Designing an antibody against ferrous iron transport protein A

An aspartate, flanked on its strand by an isoleucine and a methionine, puts a negative charge amid the hydrophobic side chains of this site on bacterial ferrous iron transport protein A. The binder is an antibody Fv, with VH and VL each numbered sequentially. Nothing here is measured: every structure and binding outcome is a model's prediction.

Target sequence: MTQPEITLDQIRSGRTVRVVRIAGGWGIQQRLNQLGIHPADRIEVLRNGILGGPVLIRTHGIDMALGRGMARHVAVTADASKSGKPEADV

Starting design: VH: EVKLQESGPSLVKPSQTLSLTCSVTGDTSIAERLSWIRQFPGNRLEYMGFVTKSGRTYYNPSLKSRISITRDTSKNQYYLDLNSVTTEDTAVYYCANGSLNYWGQGTTVTVSS VL: DIELTQSPATLSVTPGNSVSISCRASQSLFQPGVVSPLFWYQQKSHESPRLLIKYVYIRESGIPSRFSGSGSGTDFTLSINSVETEDLAVYFCQQSRQQPYTFGGGTKLEIK

A model of the two together, with the target as the first chain:
Amino acid sequence: MTQPEITLDQIRSGRTVRVVRIAGGWGIQQRLNQLGIHPADRIEVLRNGILGGPVLIRTHGIDMALGRGMARHVAVTADASKSGKPEADV
Amino acid sequence: EVKLQESGPSLVKPSQTLSLTCSVTGDTSIAERLSWIRQFPGNRLEYMGFVTKSGRTYYNPSLKSRISITRDTSKNQYYLDLNSVTTEDTAVYYCANGSLNYWGQGTTVTVSS
Amino acid sequence: DIELTQSPATLSVTPGNSVSISCRASQSLFQPGVVSPLFWYQQKSHESPRLLIKYVYIRESGIPSRFSGSGSGTDFTLSINSVETEDLAVYFCQQSRQQPYTFGGGTKLEIK
């Protein structure tokens, strides 16, 4: 039985995650690559409002406000190192 | 907490090189990219460029080949050199992180004969 | 370069009244999938700039709710509802859509 992947739009504020893969066609992958988001990257989620709105992230020392539609294309896994509460992914 | 602090001479003569240091203390992880910005008399702000911890740089074309931004990762210090200065380079010089949400206090540099 | 034009250059207001400051970009700041990287700063006399609003409408932590931002494309607005005397400052917009990053020319807010 395959567990569903968790995407960046689902990660609570204050957590650090790693990018597992980019879901989507060539256009989505090129767009995320242009934004500097690649497999194996660490991403810190600075702010993610439960009611919607953009996901504020930090990667490579740069902040951006990623739209939730784009964030859904970023499959992630919890980072075992501490930068927040890792247990959000039960 | 992070703190950025600029230092260097307050008076530089025309044609000389202006050299400034930015010291980063506290949470140095925010300084993966370190920017220099200057503010002229009359409030106009100009983005000068950045350097990354790996040493990659960007320089505003308005400064052409006069600018150099370097760093020493072991000291968490970043350096601005601006050569061949004129009175038009008189400004307050700031360092800031890559996202420009943490700024130093600024240091005033006057270029005068 | 993306030029940011602020208006007005100077604004006088009685405390308790509201004001708006305009920032117009010479090129659209739109990018699919992200919120436009348009920022607002406050600079009080003899201080460094302080980030107020990031990504058009998101207040920086610790910024009073009387500050808000709006806009899209080329047209952006900083609003200050019920201005207080401590709001005396110069306000700047700034874009990070492309290098070189650029700032607006500033709007000086004076308190009557």

At the start, VL CDR-L1 meets target R31, L35, P54 and A65 through G67, while CDR-L2 covers target P54, L56 and D63 through A65. VH touches target G61, I62 and D63. Each mutant is made from, and compared with, the best design so far, called the working design.

Problem 1. How does VH E32Q/S99F with VL Y57R compare with the working design in affinity? Solution. It is predicted to fall far short. Beforehand, VH E32 rests on target G61, VH S99 in CDR-H3 on target D63, and VL Y57 on target P54. The mutant has no reliable pose, so no edit can be singled out. A bulky ring beside an aspartate and a charge beside a proline are both plausible liabilities.

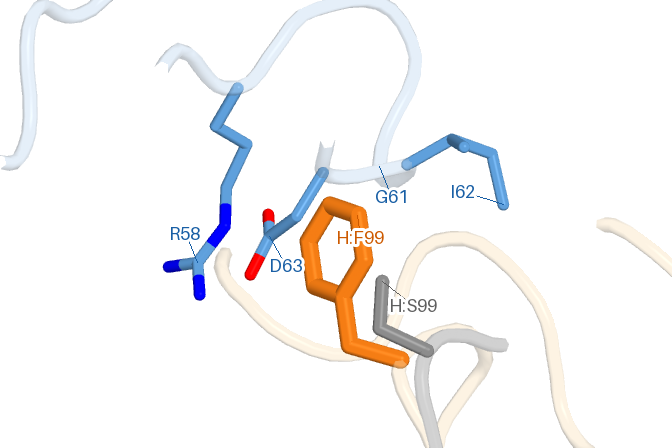
VH S99F, laid onto the earlier design's pose near target R58, G61, I62 and D63, with the old side chain gray, the new one orange and target residues blue. The close-ups each come from a single predicted structure, whose polar contacts are dashed; the text follows the consensus of the predictions, so the two can differ.

Problem 2. Is VH R33V with VL V35G/Y55L likely to make the binder stickier? Solution. No, it is predicted to be much less sticky. In the working design, VH R33 touches target I62, VL V35 lies against target P54 and A65, and VL Y55 covers target L56, M64 and A65. Every replacement is smaller, which may strip away too much packing, but the model cannot place this mutant with confidence.

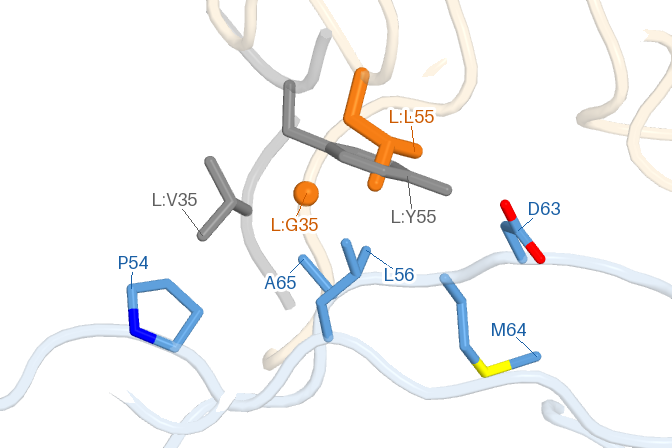
VL Y55L and V35G with target P54, L56, D63, M64 and A65.

Problem 3. Would VL I58L outcompete the working design for the target? Solution. Yes, the model suggests it would. This CDR-L2 side chain shifts its contact from target L56 to target P54. Leucine branches farther from the backbone than isoleucine and may fit this hydrophobic patch more comfortably. The edit is carried forward.

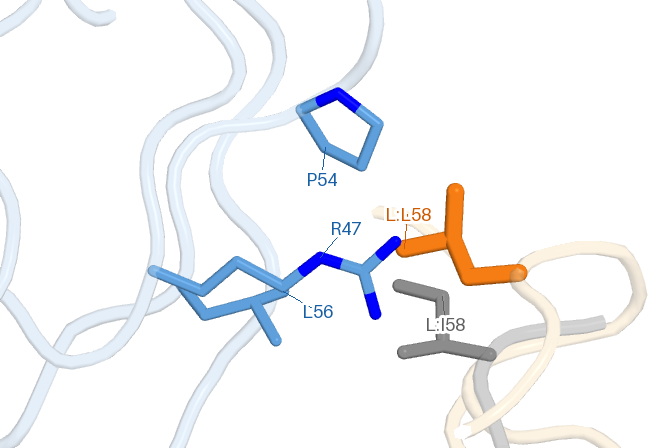
VL I58L with target R47, P54 and L56.

Problem 4. What is the expected binding outcome of VH T28Y/K53Y/S99Y? Solution. Probably greatly diminished binding. VH T28 and K53 have no lasting target contact to lose, whereas VH S99 hydrogen-bonds to target D63. No dependable pose emerges. Crowding at VH 99 is again a suspect, though the other tyrosines cannot be cleared.

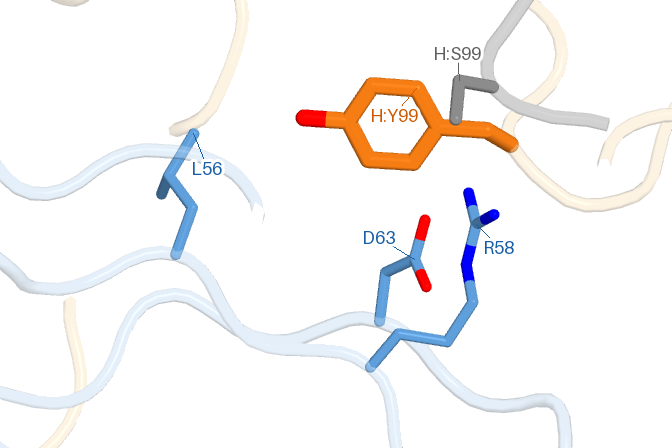
VH S99Y with target L56, R58 and D63.

Problem 5. How does VH T52R measure up to the working design? Solution. Its predicted affinity matches closely. The threonine in CDR-H2 makes no consistent contact, while the longer arginine reaches the backbone of target H60, in a loop. That hydrogen bond may only repay the cost of immobilizing a flexible side chain. The edit is not kept.

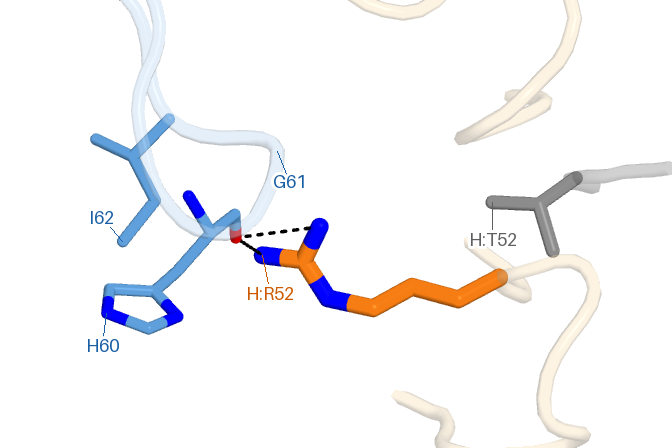
VH T52R with target H60, G61 and I62.

Problem 6. Is VH I30L/R33I with VL Y55F likely to make the binder stickier? Solution. Yes, likely stickier, by the model's estimate. In CDR-H1, VH L30 grazes target R58, where isoleucine had no regular contact, and VH I33 trades arginine's hydrogen bond to the target G61 backbone for hydrophobic contact with target I62. VL F55 keeps tyrosine's contacts with target L56, M64 and A65 and adds target D63, while VL V34 loses touch with target A65. A less polar interface may help, but this mutant cannot apportion the credit. All three edits are carried forward.

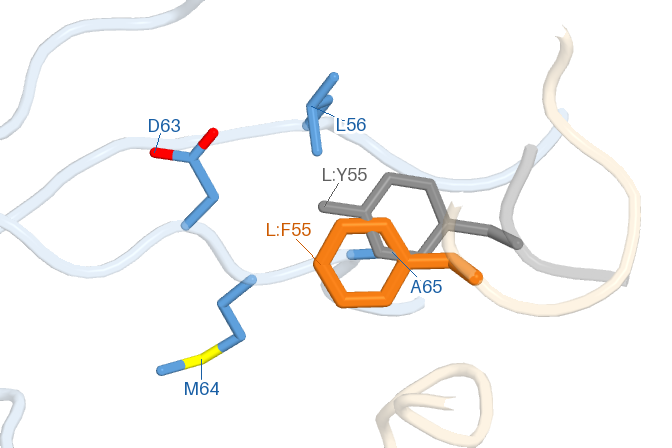
VL Y55F with target L56, D63, M64 and A65.

Problem 7. Would VL F55Y outcompete the working design? Solution. No, it is predicted to lose by a wide margin. The restored hydroxyl hydrogen-bonds to the backbone of target D63 in place of the ring's packing there, and VL V34 regains target A65. This lone reversal shows that the model prefers phenylalanine. Burying a hydroxyl may cost more than its hydrogen bond returns.

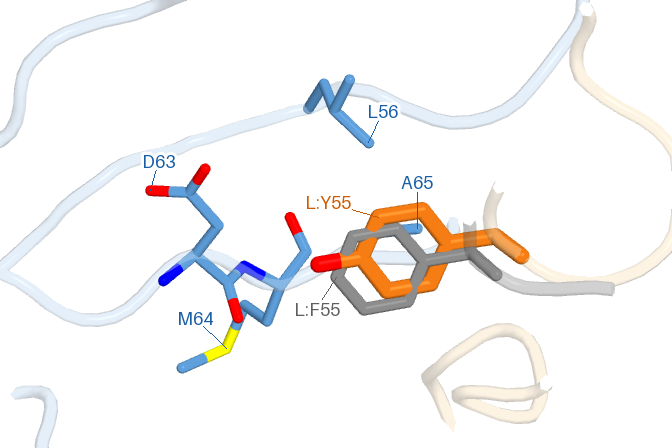
VL F55Y with target L56, D63, M64 and A65.

Problem 8. What is the expected binding outcome of VL F55Y/L58I/Q99L? Solution. Probably much weaker binding. VL Y55 bonds to the backbone of target D63 and M64, and VL I58 presses on target P54 and L56, where leucine only brushes target R47, P54 and A65. VL 99, in CDR-L3, has no stable contact either way. Despite the extra contacts, undoing earlier edits is costly, and the tyrosine alone could account for that.

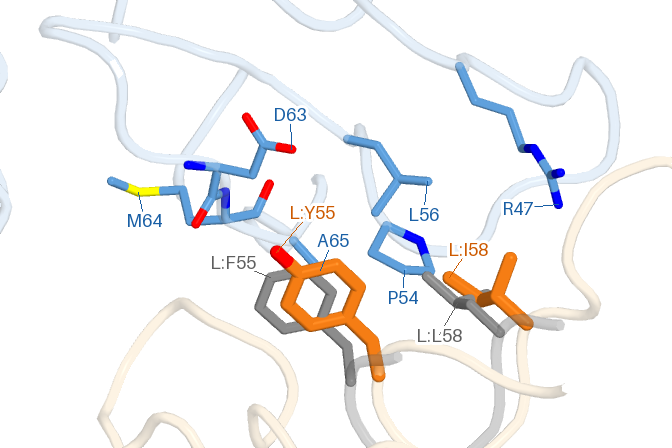
VL F55Y and L58I with target R47, P54, L56, D63, M64 and A65.

Problem 9. How does VL G33E compare with the working design in affinity? Solution. It is predicted to fall short. The main-chain hydrogen bond to target G67 survives, and the glutamate reaches target M70 in a helix. However, VL P32 loses its packing against target R31, and VL V34 against target L66. Glycine may allow CDR-L1 a shape that seats both neighbours.

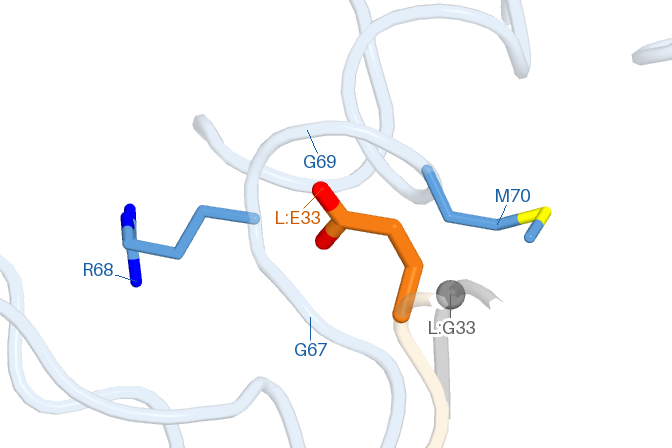
VL G33E with target G67, R68, G69 and M70.

Problem 10. Is VL F55L likely to make the binder stickier? Solution. No, it is expected to be far less sticky. Phenylalanine spans target L56, D63, M64 and A65, while the leucine mutant yields no trustworthy pose. Hydrophobicity alone seems insufficient: this stretch of strand appears to want a broad, flat ring.

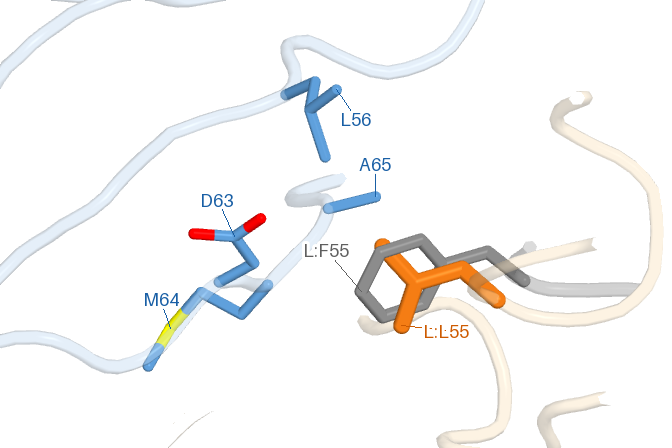
VL F55L with target L56, D63, M64 and A65.

Problem 11. Would VH T52R/S99N outcompete the working design? Solution. Yes, plausibly it would, according to the model. VH R52 again reaches the target H60 backbone. VH N99 retains serine's packing and backbone hydrogen bond at target D63, and adds bonds to that aspartate's side chain and the target G61 backbone. A compact amide can both donate and accept, which suits this polar spot. Since VH T52R alone was neutral earlier, asparagine is the likelier contributor, though it is not tested alone. Both edits are carried forward.

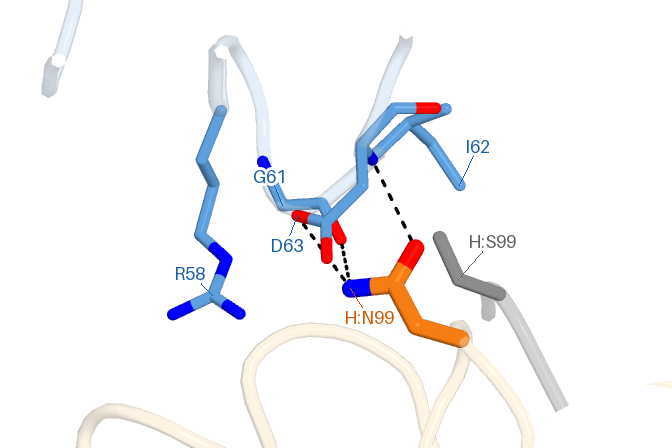
VH S99N with target R58, G61, I62 and D63.

Problem 12. What is the expected binding outcome of VH R52S with VL Y57F? Solution. Probably diminished binding. The short serine loses the bond to the target H60 backbone, while VL F57 sits on target P54 just as tyrosine does. The lost bond is the visible change, but arginine brought no clear gain earlier, so the missing hydroxyl may also matter.

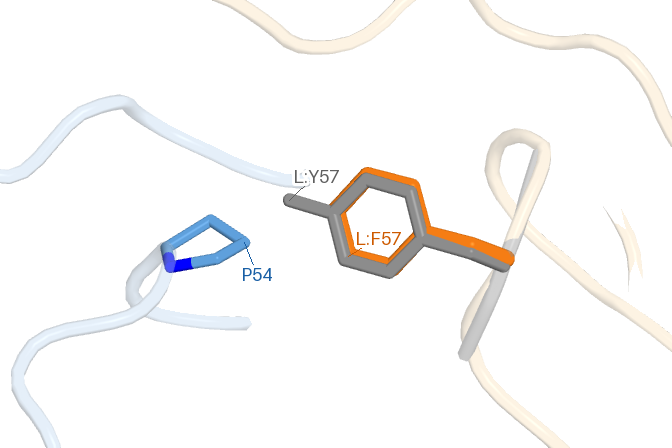
VL Y57F with target P54.

Problem 13. How does VH N99S with VL F55Y/L58I compare with the working design? Solution. Its computed affinity falls far short. VH S99 holds the target D63 side chain but gives up the backbone bonds to target G61 and D63. VL Y55 adds backbone bonds to target D63 and M64, and VL I58 moves from target P54 to L56. The loss fits the earlier preferences without separating their effects.

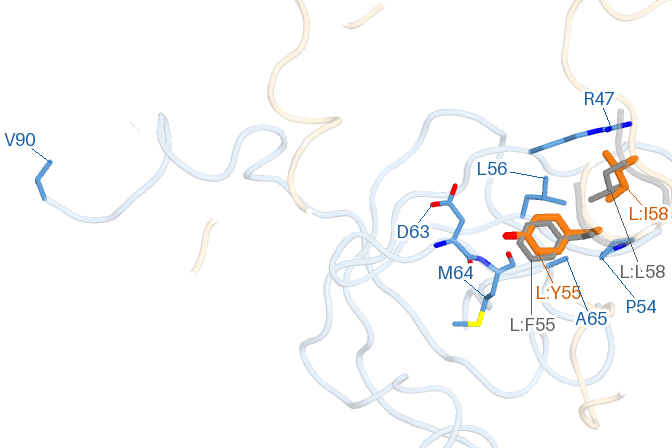
VL F55Y and L58I with target R47, P54, L56, D63, M64, A65 and V90.

Problem 14. Is VH N99H likely to make the binder stickier? Solution. No, it is predicted to be much less sticky. Histidine still bonds to the target D63 side chain and G61 backbone, adds a bond to target R58, and lies against target R58, G61, I62 and D63. It loses the bond to the target D63 backbone. The wider contacts do not explain so large a drop; a ring may simply fit poorly here, as the phenylalanine and tyrosine mutants also hint.

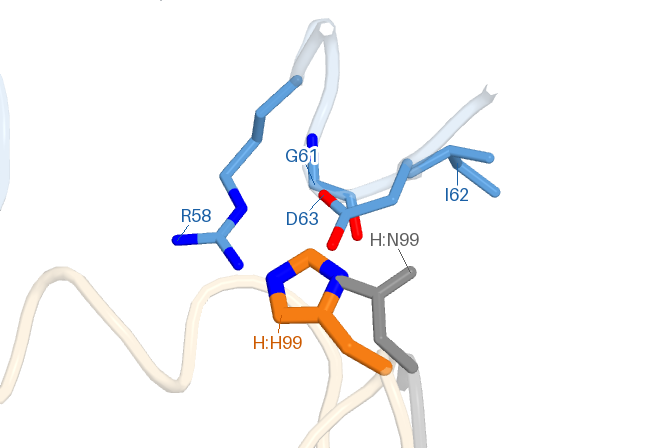
VH N99H with target R58, G61, I62 and D63.

Problem 15. Would VH R52F/N99S with VL S61A outcompete the working design? Solution. No, the model has it losing heavily. VH F52 exchanges the target H60 bond for contact with target E87, and VH S99 bonds to target R58 and D63 but not to the backbone. VL A61 loses serine's faint contact with target A88. Elsewhere, VH F50 meets target V90 and VH S54 bonds to target E87. These gains apparently fail to replace the lost backbone bonds, though no edit is isolated.

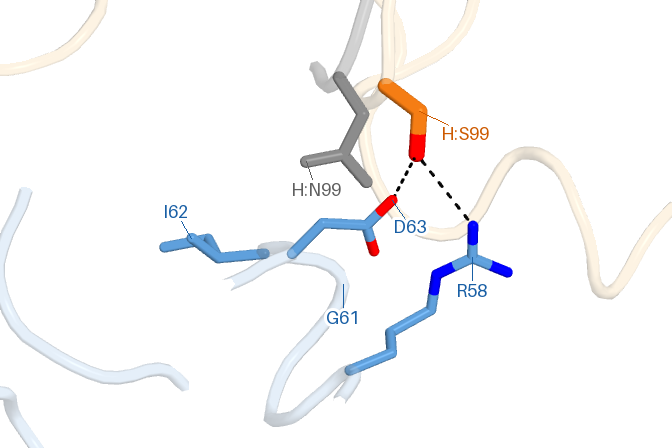
VH N99S with target R58, G61, I62 and D63.

The best design overall is mutant 11, carrying VH I30L/R33I/T52R/S99N and VL Y55F/I58L. Its modelled interface is confident, and it is predicted to bind far better than the start.

Final design: VH: EVKLQESGPSLVKPSQTLSLTCSVTGDTSLAEILSWIRQFPGNRLEYMGFVRKSGRTYYNPSLKSRISITRDTSKNQYYLDLNSVTTEDTAVYYCANGNLNYWGQGTTVTVSS VL: DIELTQSPATLSVTPGNSVSISCRASQSLFQPGVVSPLFWYQQKSHESPRLLIKFVYLRESGIPSRFSGSGSGTDFTLSINSVETEDLAVYFCQQSRQQPYTFGGGTKLEIK

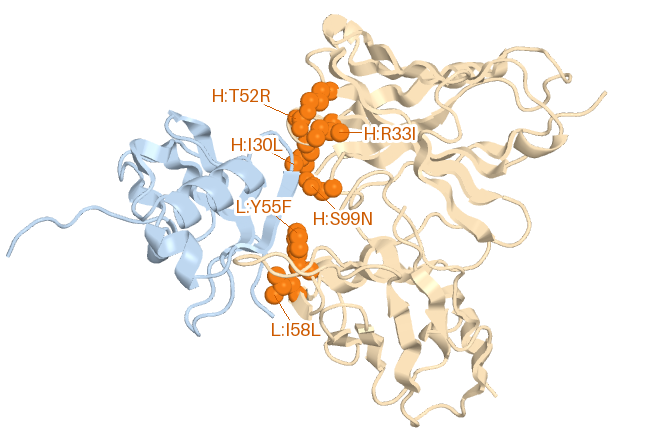
The whole final complex, with the target pale blue, the binder pale orange and side chains that differ from the start as orange spheres.

The predictions favor a binder that combines hydrophobic packing with hydrogen bonds to the target's backbone. They favor phenylalanine at VL 55 over target L56 and D63 through A65, leucine at VL 58 beside target P54, and glycine at VL 33, in a CDR-L1 that pairs with the backbone of target A65 and G67. At VH 99 they favor a compact polar side chain, preferably asparagine, facing target G61 and D63. Isoleucine at VH 33 against target I62 and arginine at VH 52 reaching target H60 are supported only in combination with other edits. The predictions disfavor tyrosine or leucine at VL 55, glutamate at VL 33 and rings at VH 99, even where the replacement offers new contacts.